Designing a nanobody against a phasin family protein

The target is a phasin family protein from Pseudomonadota, or possibly one domain of it. The binding site is helical. It combines target aromatics (W15, Y22, W43, W44, W50) and other nonpolar side chains with the charged K12, D19 and D40 and polar residues such as Q47 and S51.

Target sequence: MSDAGEKLVEFKRAWMDADTSYVGDIQKAGNDPSLVQEIDANWWRHQANWSMAATAALEKNSTEIQDLLRDAKQANDSIKAGRARAEEIGALVRKSSTAADALSKLLKAVAS

Starting nanobody: EVQLVESGGGLVQAGGSLRLSCVASGITDEDLTLAWYRQPPGNERDWVATINRYNTGYADSVKGRFTVSRDNAKNTLYLQMNSLEPEDTATYYCWDMWEDIWGQGTLVTVSS

Computed backbone of the complex, before any changes:
């Protein structure tokens, strides 16, 4: 697998996780406008990351880029918890936001 | 397997309006997230608008002029483009973000 292909997988995975959870999270958070805003902002940030990665060349590879990729993989892996209650959703959305941060840093490092 | 077919492009004078359609086949999910992108001649693809079940989002350059909508019964995504400017000249694509599948594009040319 090319180094570009490895990076692309993590961008898509993070967005797919956010998108899969989106409708259910919004429905469960319906009485909490702050939580709805967090869910929505997180989804849009992952959408931006994935769409930019899907249209960009991600072939640059360095030790810094490999470290950033490892961080994104770890953050993506940490999101797989249950979403039964609104309180749990907020914590998971904030973990997803950490993944979005890592992926945004990766995009910036690849572009430079 | 998802397939996307854009239509509705053409030549229009500045200040005019045009409605683009994207017919999706092979889709079974009402919550499908679809997006419009455009590629100006000699440039990269730029995000235009995205619709999900609860929200729409627009690039700053098109806010107030373009409206994205969809008809789930017809599996069709629309882009209503008003107050067109020559800078809107581009090939317009719809994109299925989940499947990472693009349509073939429809050309919009805006003359002054």
């Amino acid at each position: 697998m090319s180094d570009a292909g490895e990076k692309l997988v993590e961008f898509k995975r993070a967005w797919m996780d956010a998108d899969t959870s989106y409708v259910g999270d919004i429905q469960k958070a319906g009485n909490d406008p702050s939580l709805v805003q967090e869910i929505d902002a997180n989804w849009w940030r992952h959408q931006a990351n994935w769409s930019m990665a899907a249209t960009a060349a991600l072939e640059k590879n360095s030790t810094e880029i490999q470290d950033l990729l490892r961080d994104a993989k770890q953050a993506n892996d940490s999101i797989k918890a249950g979403r039964a209650r609104a309180e749990e959703i907020g914590a998971l959305v904030r973990k997803s936001s950490t993944a979005a941060d890592a992926l945004s840093k990766l995009l910036k490092a690849v572009a430079s | 397997e998802v397939q996307l077919v854009e239509s509705g492009g053409g030549l229009v004078q500045a200040g005019g309006s045009l409605r683009l359609s994207c017919v999706a086949s092979g889709i079974t999910d009402e919550d499908l997230t679809l997006a419009w992108y455009r590629q100006p001649p000699g440039n990269e693809r730029d995000w235009v608008a995205t619709i999900n079940r609860y929200n729409t989002g627009y690039a700053d350059s098109v806010k107030g002029r373009f409206t994205v909508s969809r008809d789930n019964a017809k599996n069709t995504l629309y882009l209503q483009m008003n107050s067109l400017e020559p800078e809107d000249t581009a090939t317009y694509y719809c994109w299925d973000m989940w499947e990472d599948i693009w349509g073939q594009g429809t050309l919009v040319t805006v003359s002054s």

Residues are numbered sequentially along each chain, not by an antibody scheme. Every structure and every effect on binding described here comes from computation, not measurement. Each mutant is built on and compared with the reference, the best design so far, and its substitutions carry forward only if it becomes the new reference. All substitutions are in the binder.

1. Q: What happens with N55→G in CDR2? A: It is expected to reduce affinity sharply. Binder N55 hydrogen-bonds to target Y22 and D40, whereas the glycine mutant yields no reliable bound model. Losing the amide and loosening the loop may both contribute.

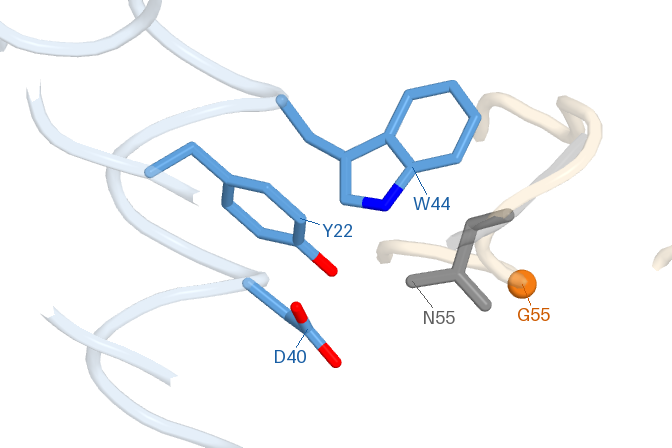
N55→G near target Y22, D40 and W44, with the old side chain in gray, the new in orange and target residues in blue. These views use one predicted model apiece and draw its polar contacts as dashes; some don't hold up in repeat predictions, and the text doesn't count them.

2. Q: How does Y54→G, next door, fare? A: A large drop in affinity is expected. The binder's tyrosine lies against target Y22, V23 and I26. Glycine has no side chain to cover this nonpolar patch, which may be why no convincing complex emerges.

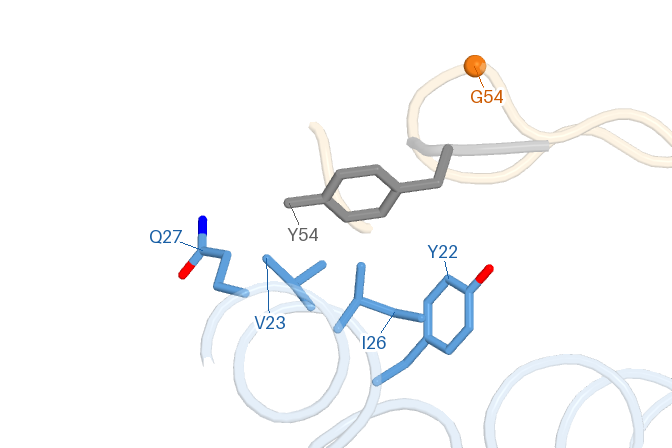
Y54→G laid onto the earlier design's pose, beside target Y22, V23 and I26.

3. Q: What does G57→L do in CDR2? A: This mutant is expected to bind much more weakly. Binder G57 only grazes target W44, and with leucine the binding mode becomes uncertain. The loop may need glycine's small size or backbone freedom.

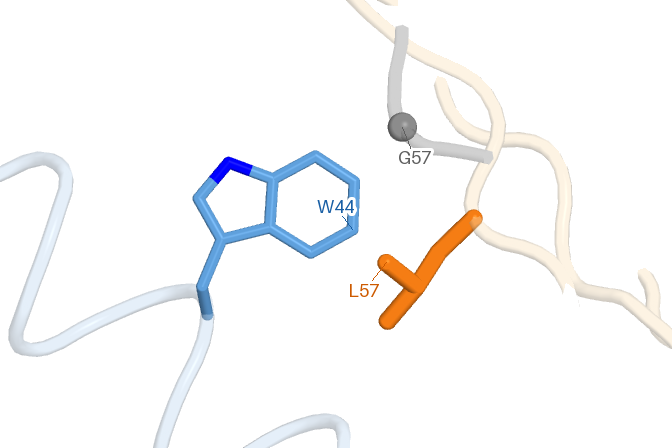
G57→L beside target W44.

4. Q: And N52→L, in the same loop? A: Expected affinity falls steeply. Binder N52 rests on target Y22 and W43, but the leucine mutant cannot be placed with confidence. Although leucine is similar in size, it lacks the flat, polar amide that may fit between these rings or support the loop.

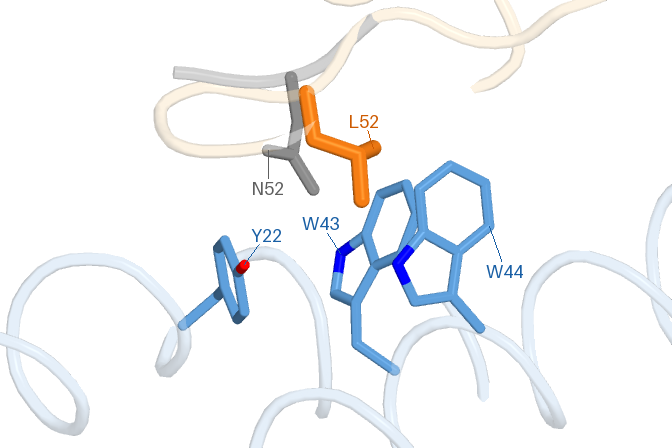
N52→L laid onto the earlier design's pose, with target Y22, W43 and W44.

5. Q: What is the effect of D31→P in CDR1? A: The substitution is expected to reduce affinity. Binder D31 has only a glancing contact with target V23, yet proline leaves no dependable pose. So small a contact does not explain the loss; proline may distort the backbone.

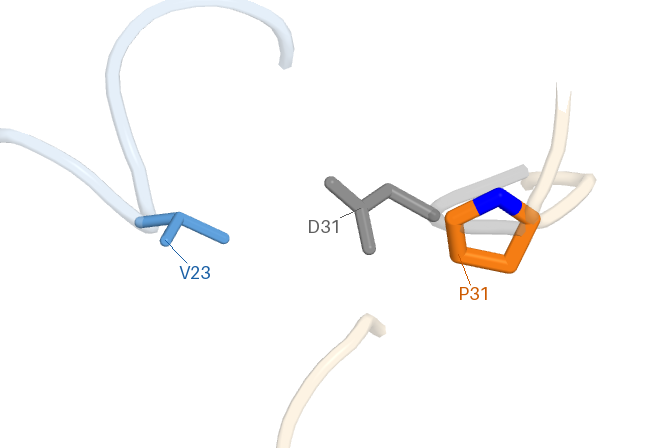
D31→P near target V23.

6. Q: How does position 52 respond to N52→V? A: Much weaker binding is expected. The binder asparagine's packing on target Y22 and W43 again gives way to an uncertain complex. Two aliphatic residues of different sizes now behave alike, suggesting that the amide's shape or polarity matters.

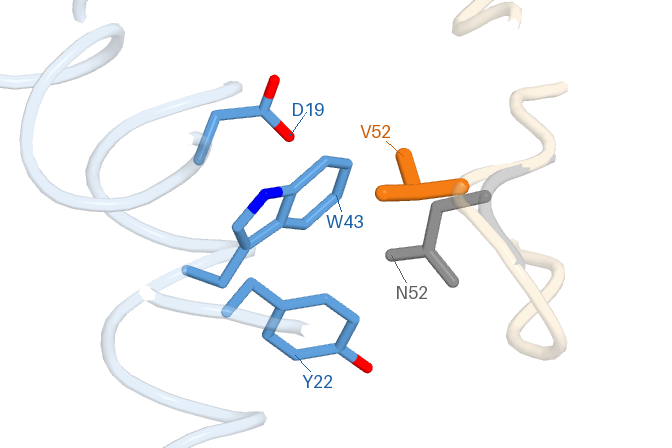
N52→V laid onto the earlier design's pose, with target D19, Y22 and W43.

7. Q: What follows from N55→F? A: It is expected to cut affinity heavily. Phenylalanine cannot make the binder asparagine's hydrogen bonds to target Y22 and D40, and no trustworthy pose results. Together with the glycine mutant, this suggests a preference for a compact polar residue.

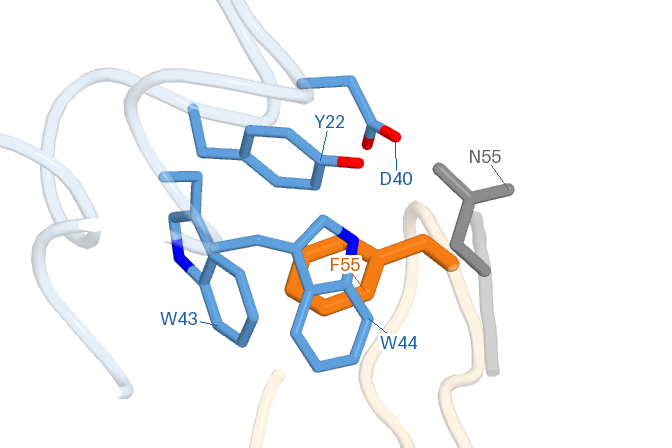
N55→F laid onto the earlier design's pose, among target Y22, D40, W43 and W44.

8. Q: What happens with Y54→R? A: This is expected to enhance affinity, and the mutant becomes the reference. Arginine keeps the tyrosine's packing on target Y22 and I26, gives up V23, and forms a salt bridge with target D40. Elsewhere, binder R53 gains a salt bridge to target D19, while binder N55 loses its hydrogen bond to target Y22. The new charge pairs probably outweigh the losses.

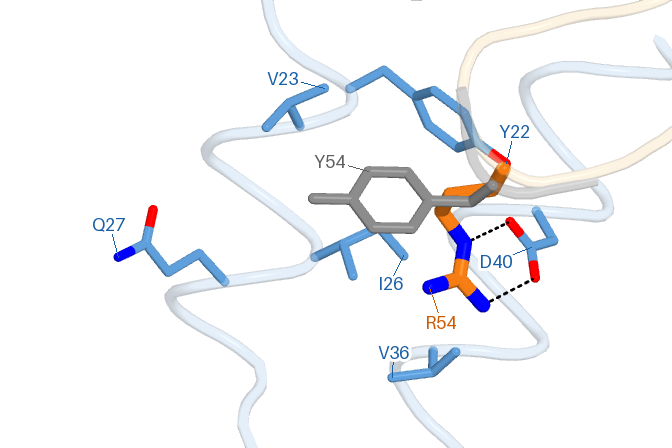
Y54→R with target Y22, V23, I26 and D40.

9. Q: How does M97→L in CDR3 compare? A: A severe loss of affinity is expected. Binder M97 nestles among target W15, Q47 and W50, and its backbone hydrogen-bonds to that W50. Leucine gives no credible complex, perhaps because a branched side chain cannot follow the path of flexible methionine.

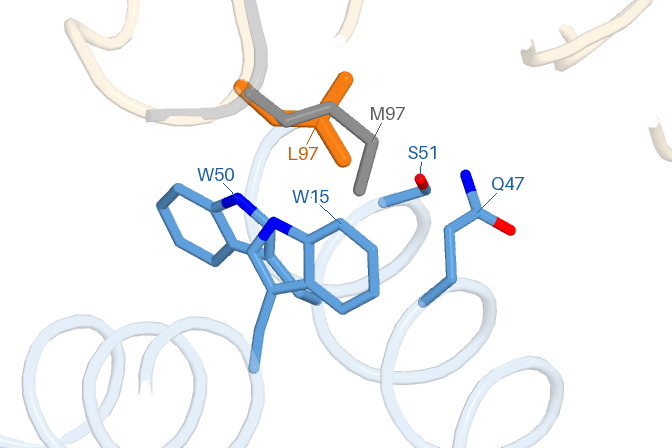
M97→L among target W15, Q47 and W50.

10. Q: What does R54→K do? A: It is expected to reduce affinity greatly. Binder R54 packs on target Y22 and I26 while pairing with D40, but the lysine mutant has no well-defined pose. Positive charge alone seems insufficient. Arginine and the original tyrosine both end in a flat group, which may suit this patch.

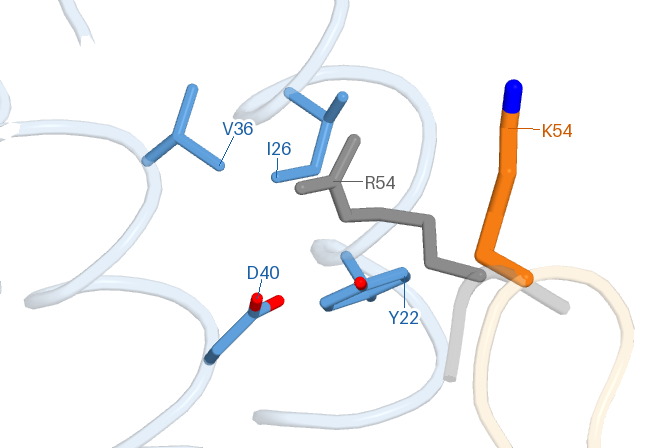
R54→K with target Y22, I26, V36 and D40.

11. Q: What about T50→M in CDR2? A: Affinity is expected to be far lower. Binder T50 sits against target W44 and Q47 and hydrogen-bonds to the glutamine. Methionine leaves the complex unresolved, plausibly because it removes the hydroxyl and crowds a tight space.

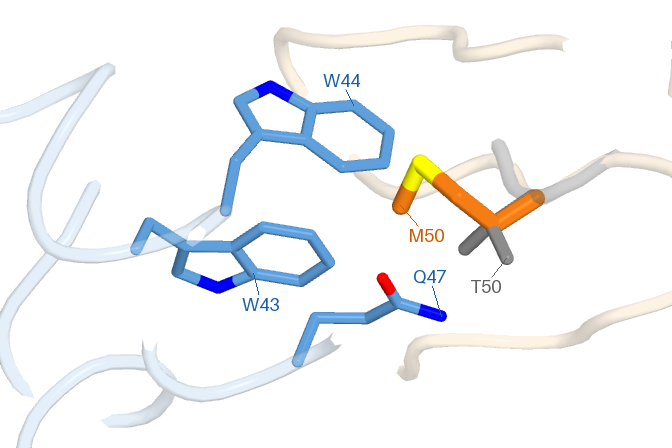
T50→M laid onto the earlier design's pose, with target W43, W44 and Q47.

12. Q: How does R53→G in CDR2 fare? A: This substitution is expected to weaken binding drastically. Binder R53 forms a salt bridge with target D19 and leans on V23. Glycine can do neither, which likely accounts for the lack of a reliable pose.

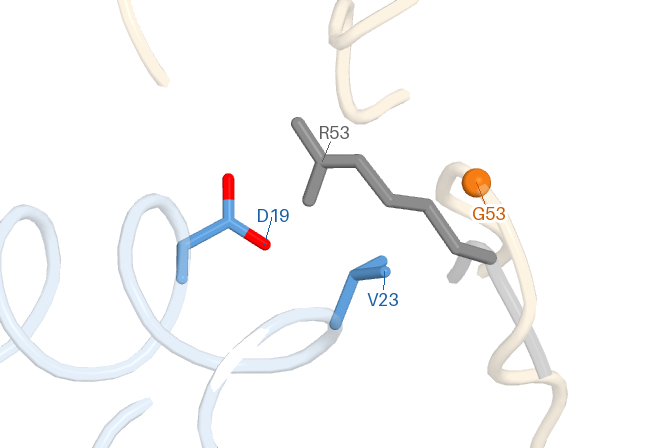
R53→G near target D19 and V23.

13. Q: What comes of G57→H? A: A reduction in affinity is expected. Histidine packs on target W44, which glycine only brushes, and new hydrogen bonds join binder R54 to target Y22 and binder N55 to target W44. These gains do not explain the outcome. As with leucine, a side chain here may strain the loop.

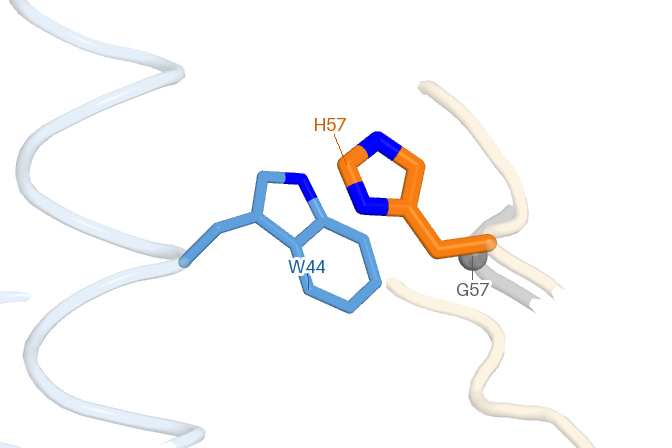
G57→H beside target W44.

14. Q: What does T56→K/W95→F do, spanning CDR2 and CDR3? A: The pair is expected to enhance affinity and gives the new reference. Binder position 56 skims target W44 both before and after. At binder position 95, tryptophan packs on target W50, S51 and A54, while phenylalanine keeps only A54. Meanwhile binder R45 gains packing on target T55, and binder N52 and N55 on target W44. The nanobody may settle more snugly overall, but neither substitution can be credited alone.

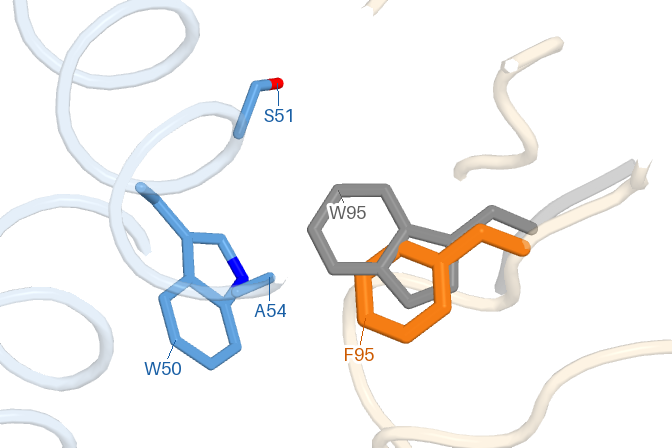
W95→F with target W50, S51 and A54.

15. Q: What is the result of F95→K? A: Expected affinity drops a long way. The binder's phenyl ring rests on target A54, and with lysine no convincing binding mode is found. A charged, flexible chain is probably a poor match for this largely nonpolar spot.

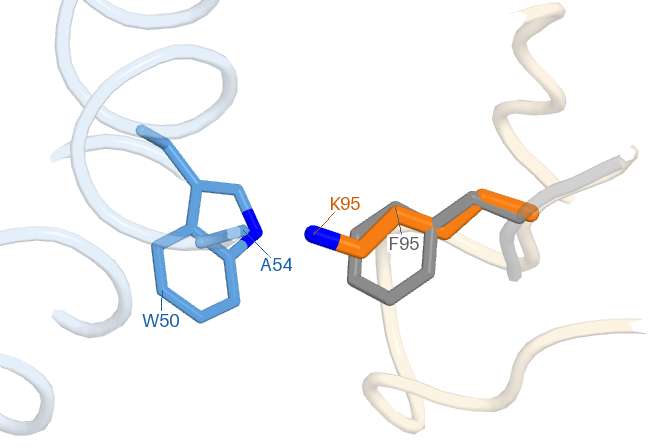
F95→K laid onto the earlier design's pose, with target W50 and A54.

16. Q: And F95→L? A: It is expected to reduce affinity by a wide margin. Leucine loses the packing on target A54 and makes no lasting contact of its own. Binder N52 also parts from target Y22 and W44, and binder M97 loses its backbone hydrogen bond to target W50. Hydrophobicity alone seems inadequate, and an aromatic ring may brace the wider interface.

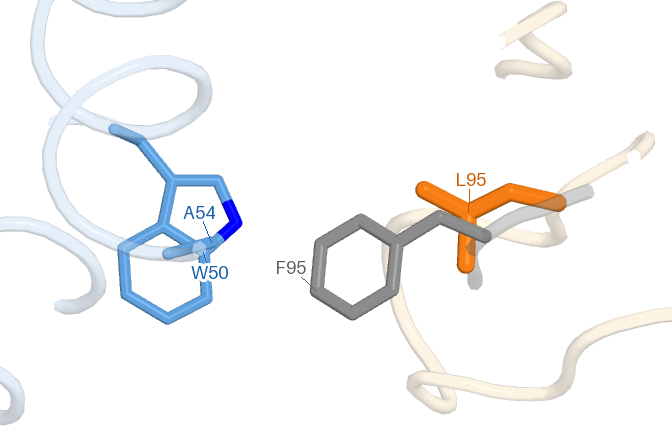
F95→L near target W50 and A54.

17. Q: How does T50→S compare? A: Weaker binding is expected. Serine keeps the hydrogen bond to target Q47 and the packing on W44, but no longer packs on the glutamine. Binder R53 also loses its salt bridge to target D19. Taken with the methionine mutant, this suggests that threonine supplies both a hydroxyl and just enough bulk.

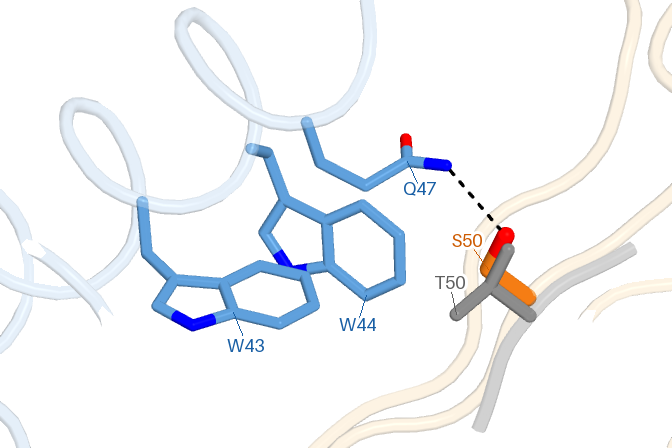
T50→S with target W43, W44 and Q47.

18. Q: What happens with W98→R in CDR3? A: Affinity is expected to rise, making this mutant the reference. Like tryptophan, arginine packs on target W15 and M16 and keeps a backbone hydrogen bond to K12. It turns a hydrogen bond with target D19 into a salt bridge and adds a hydrogen bond to T20. Its long chain seems to preserve the packing while its charged tip better suits the polar neighbors.

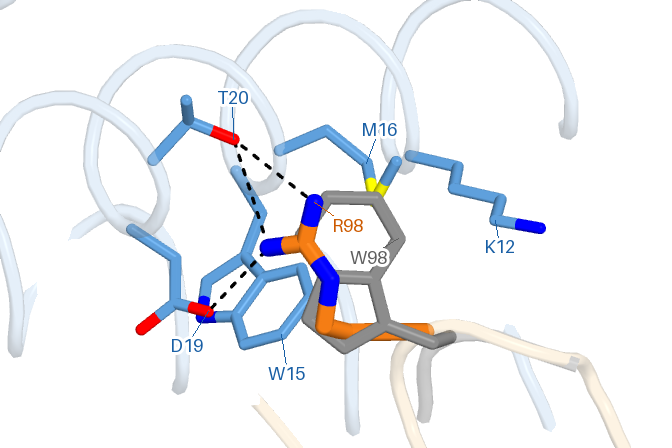
W98→R with target K12, W15, M16, D19 and T20.

19. Q: What does D100→S do in CDR3? A: It is expected to enhance affinity, and the reference changes to this mutant. Binder D100 packs on target K12 and W50 and forms a salt bridge with the lysine, whereas serine only hydrogen-bonds to it. The contacts do not explain the gain, though a neutral residue may cost less to pull out of water.

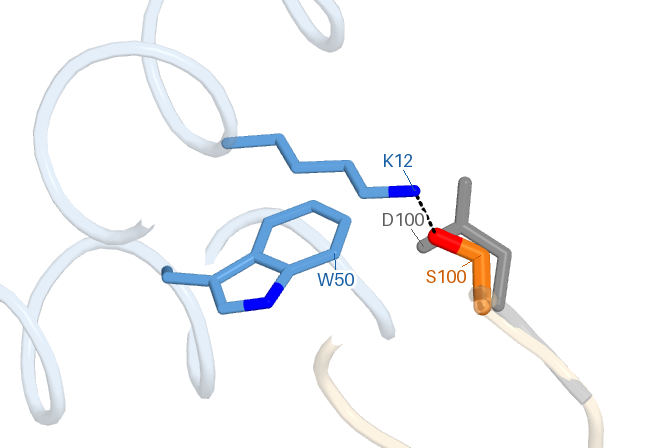
D100→S near target K12 and W50.

The best design overall carries Y54→R/T56→K/W95→F/W98→R/D100→S. It is predicted to bind far better than the starting nanobody, with a confidently modelled interface.

Final sequence: EVQLVESGGGLVQAGGSLRLSCVASGITDEDLTLAWYRQPPGNERDWVATINRRNKGYADSVKGRFTVSRDNAKNTLYLQMNSLEPEDTATYYCFDMRESIWGQGTLVTVSS

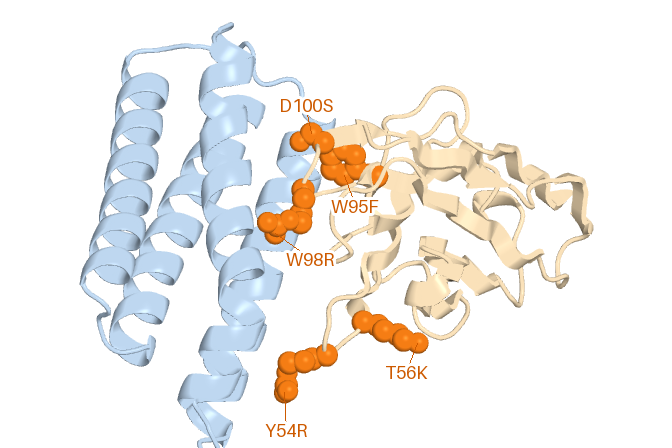
The final complex, with the target in pale blue, the binder in pale orange and side chains that differ from the start as orange spheres.

What this target wants from a binder, according to the predictions, is arginine that both packs and pairs with its acids. Binder R53 and R98 meet target D19, and binder R54 reaches target D40 while covering Y22 and I26.

Around the target's aromatics, the predictions favor a close fit. In the binder, that means T50 at target Q47, asparagines at 52 and 55, glycine at 57, methionine at 97 between target W15 and W50, and an aromatic ring at 95 over target A54. Neutral serine is preferred to aspartate at binder position 100, near target K12. Binder T33 in CDR1 and framework residues Y37, R45, W47 and W102 complete the interface, though none is varied here.

The predictions argue against glycine at binder positions 53 to 55, proline at 31, aliphatic residues at 52, methionine or serine at 50, phenylalanine at 55 and added bulk at 57. Seemingly conservative swaps also deserve caution: R54→K, F95→L and M97→L each bring a large predicted loss of affinity.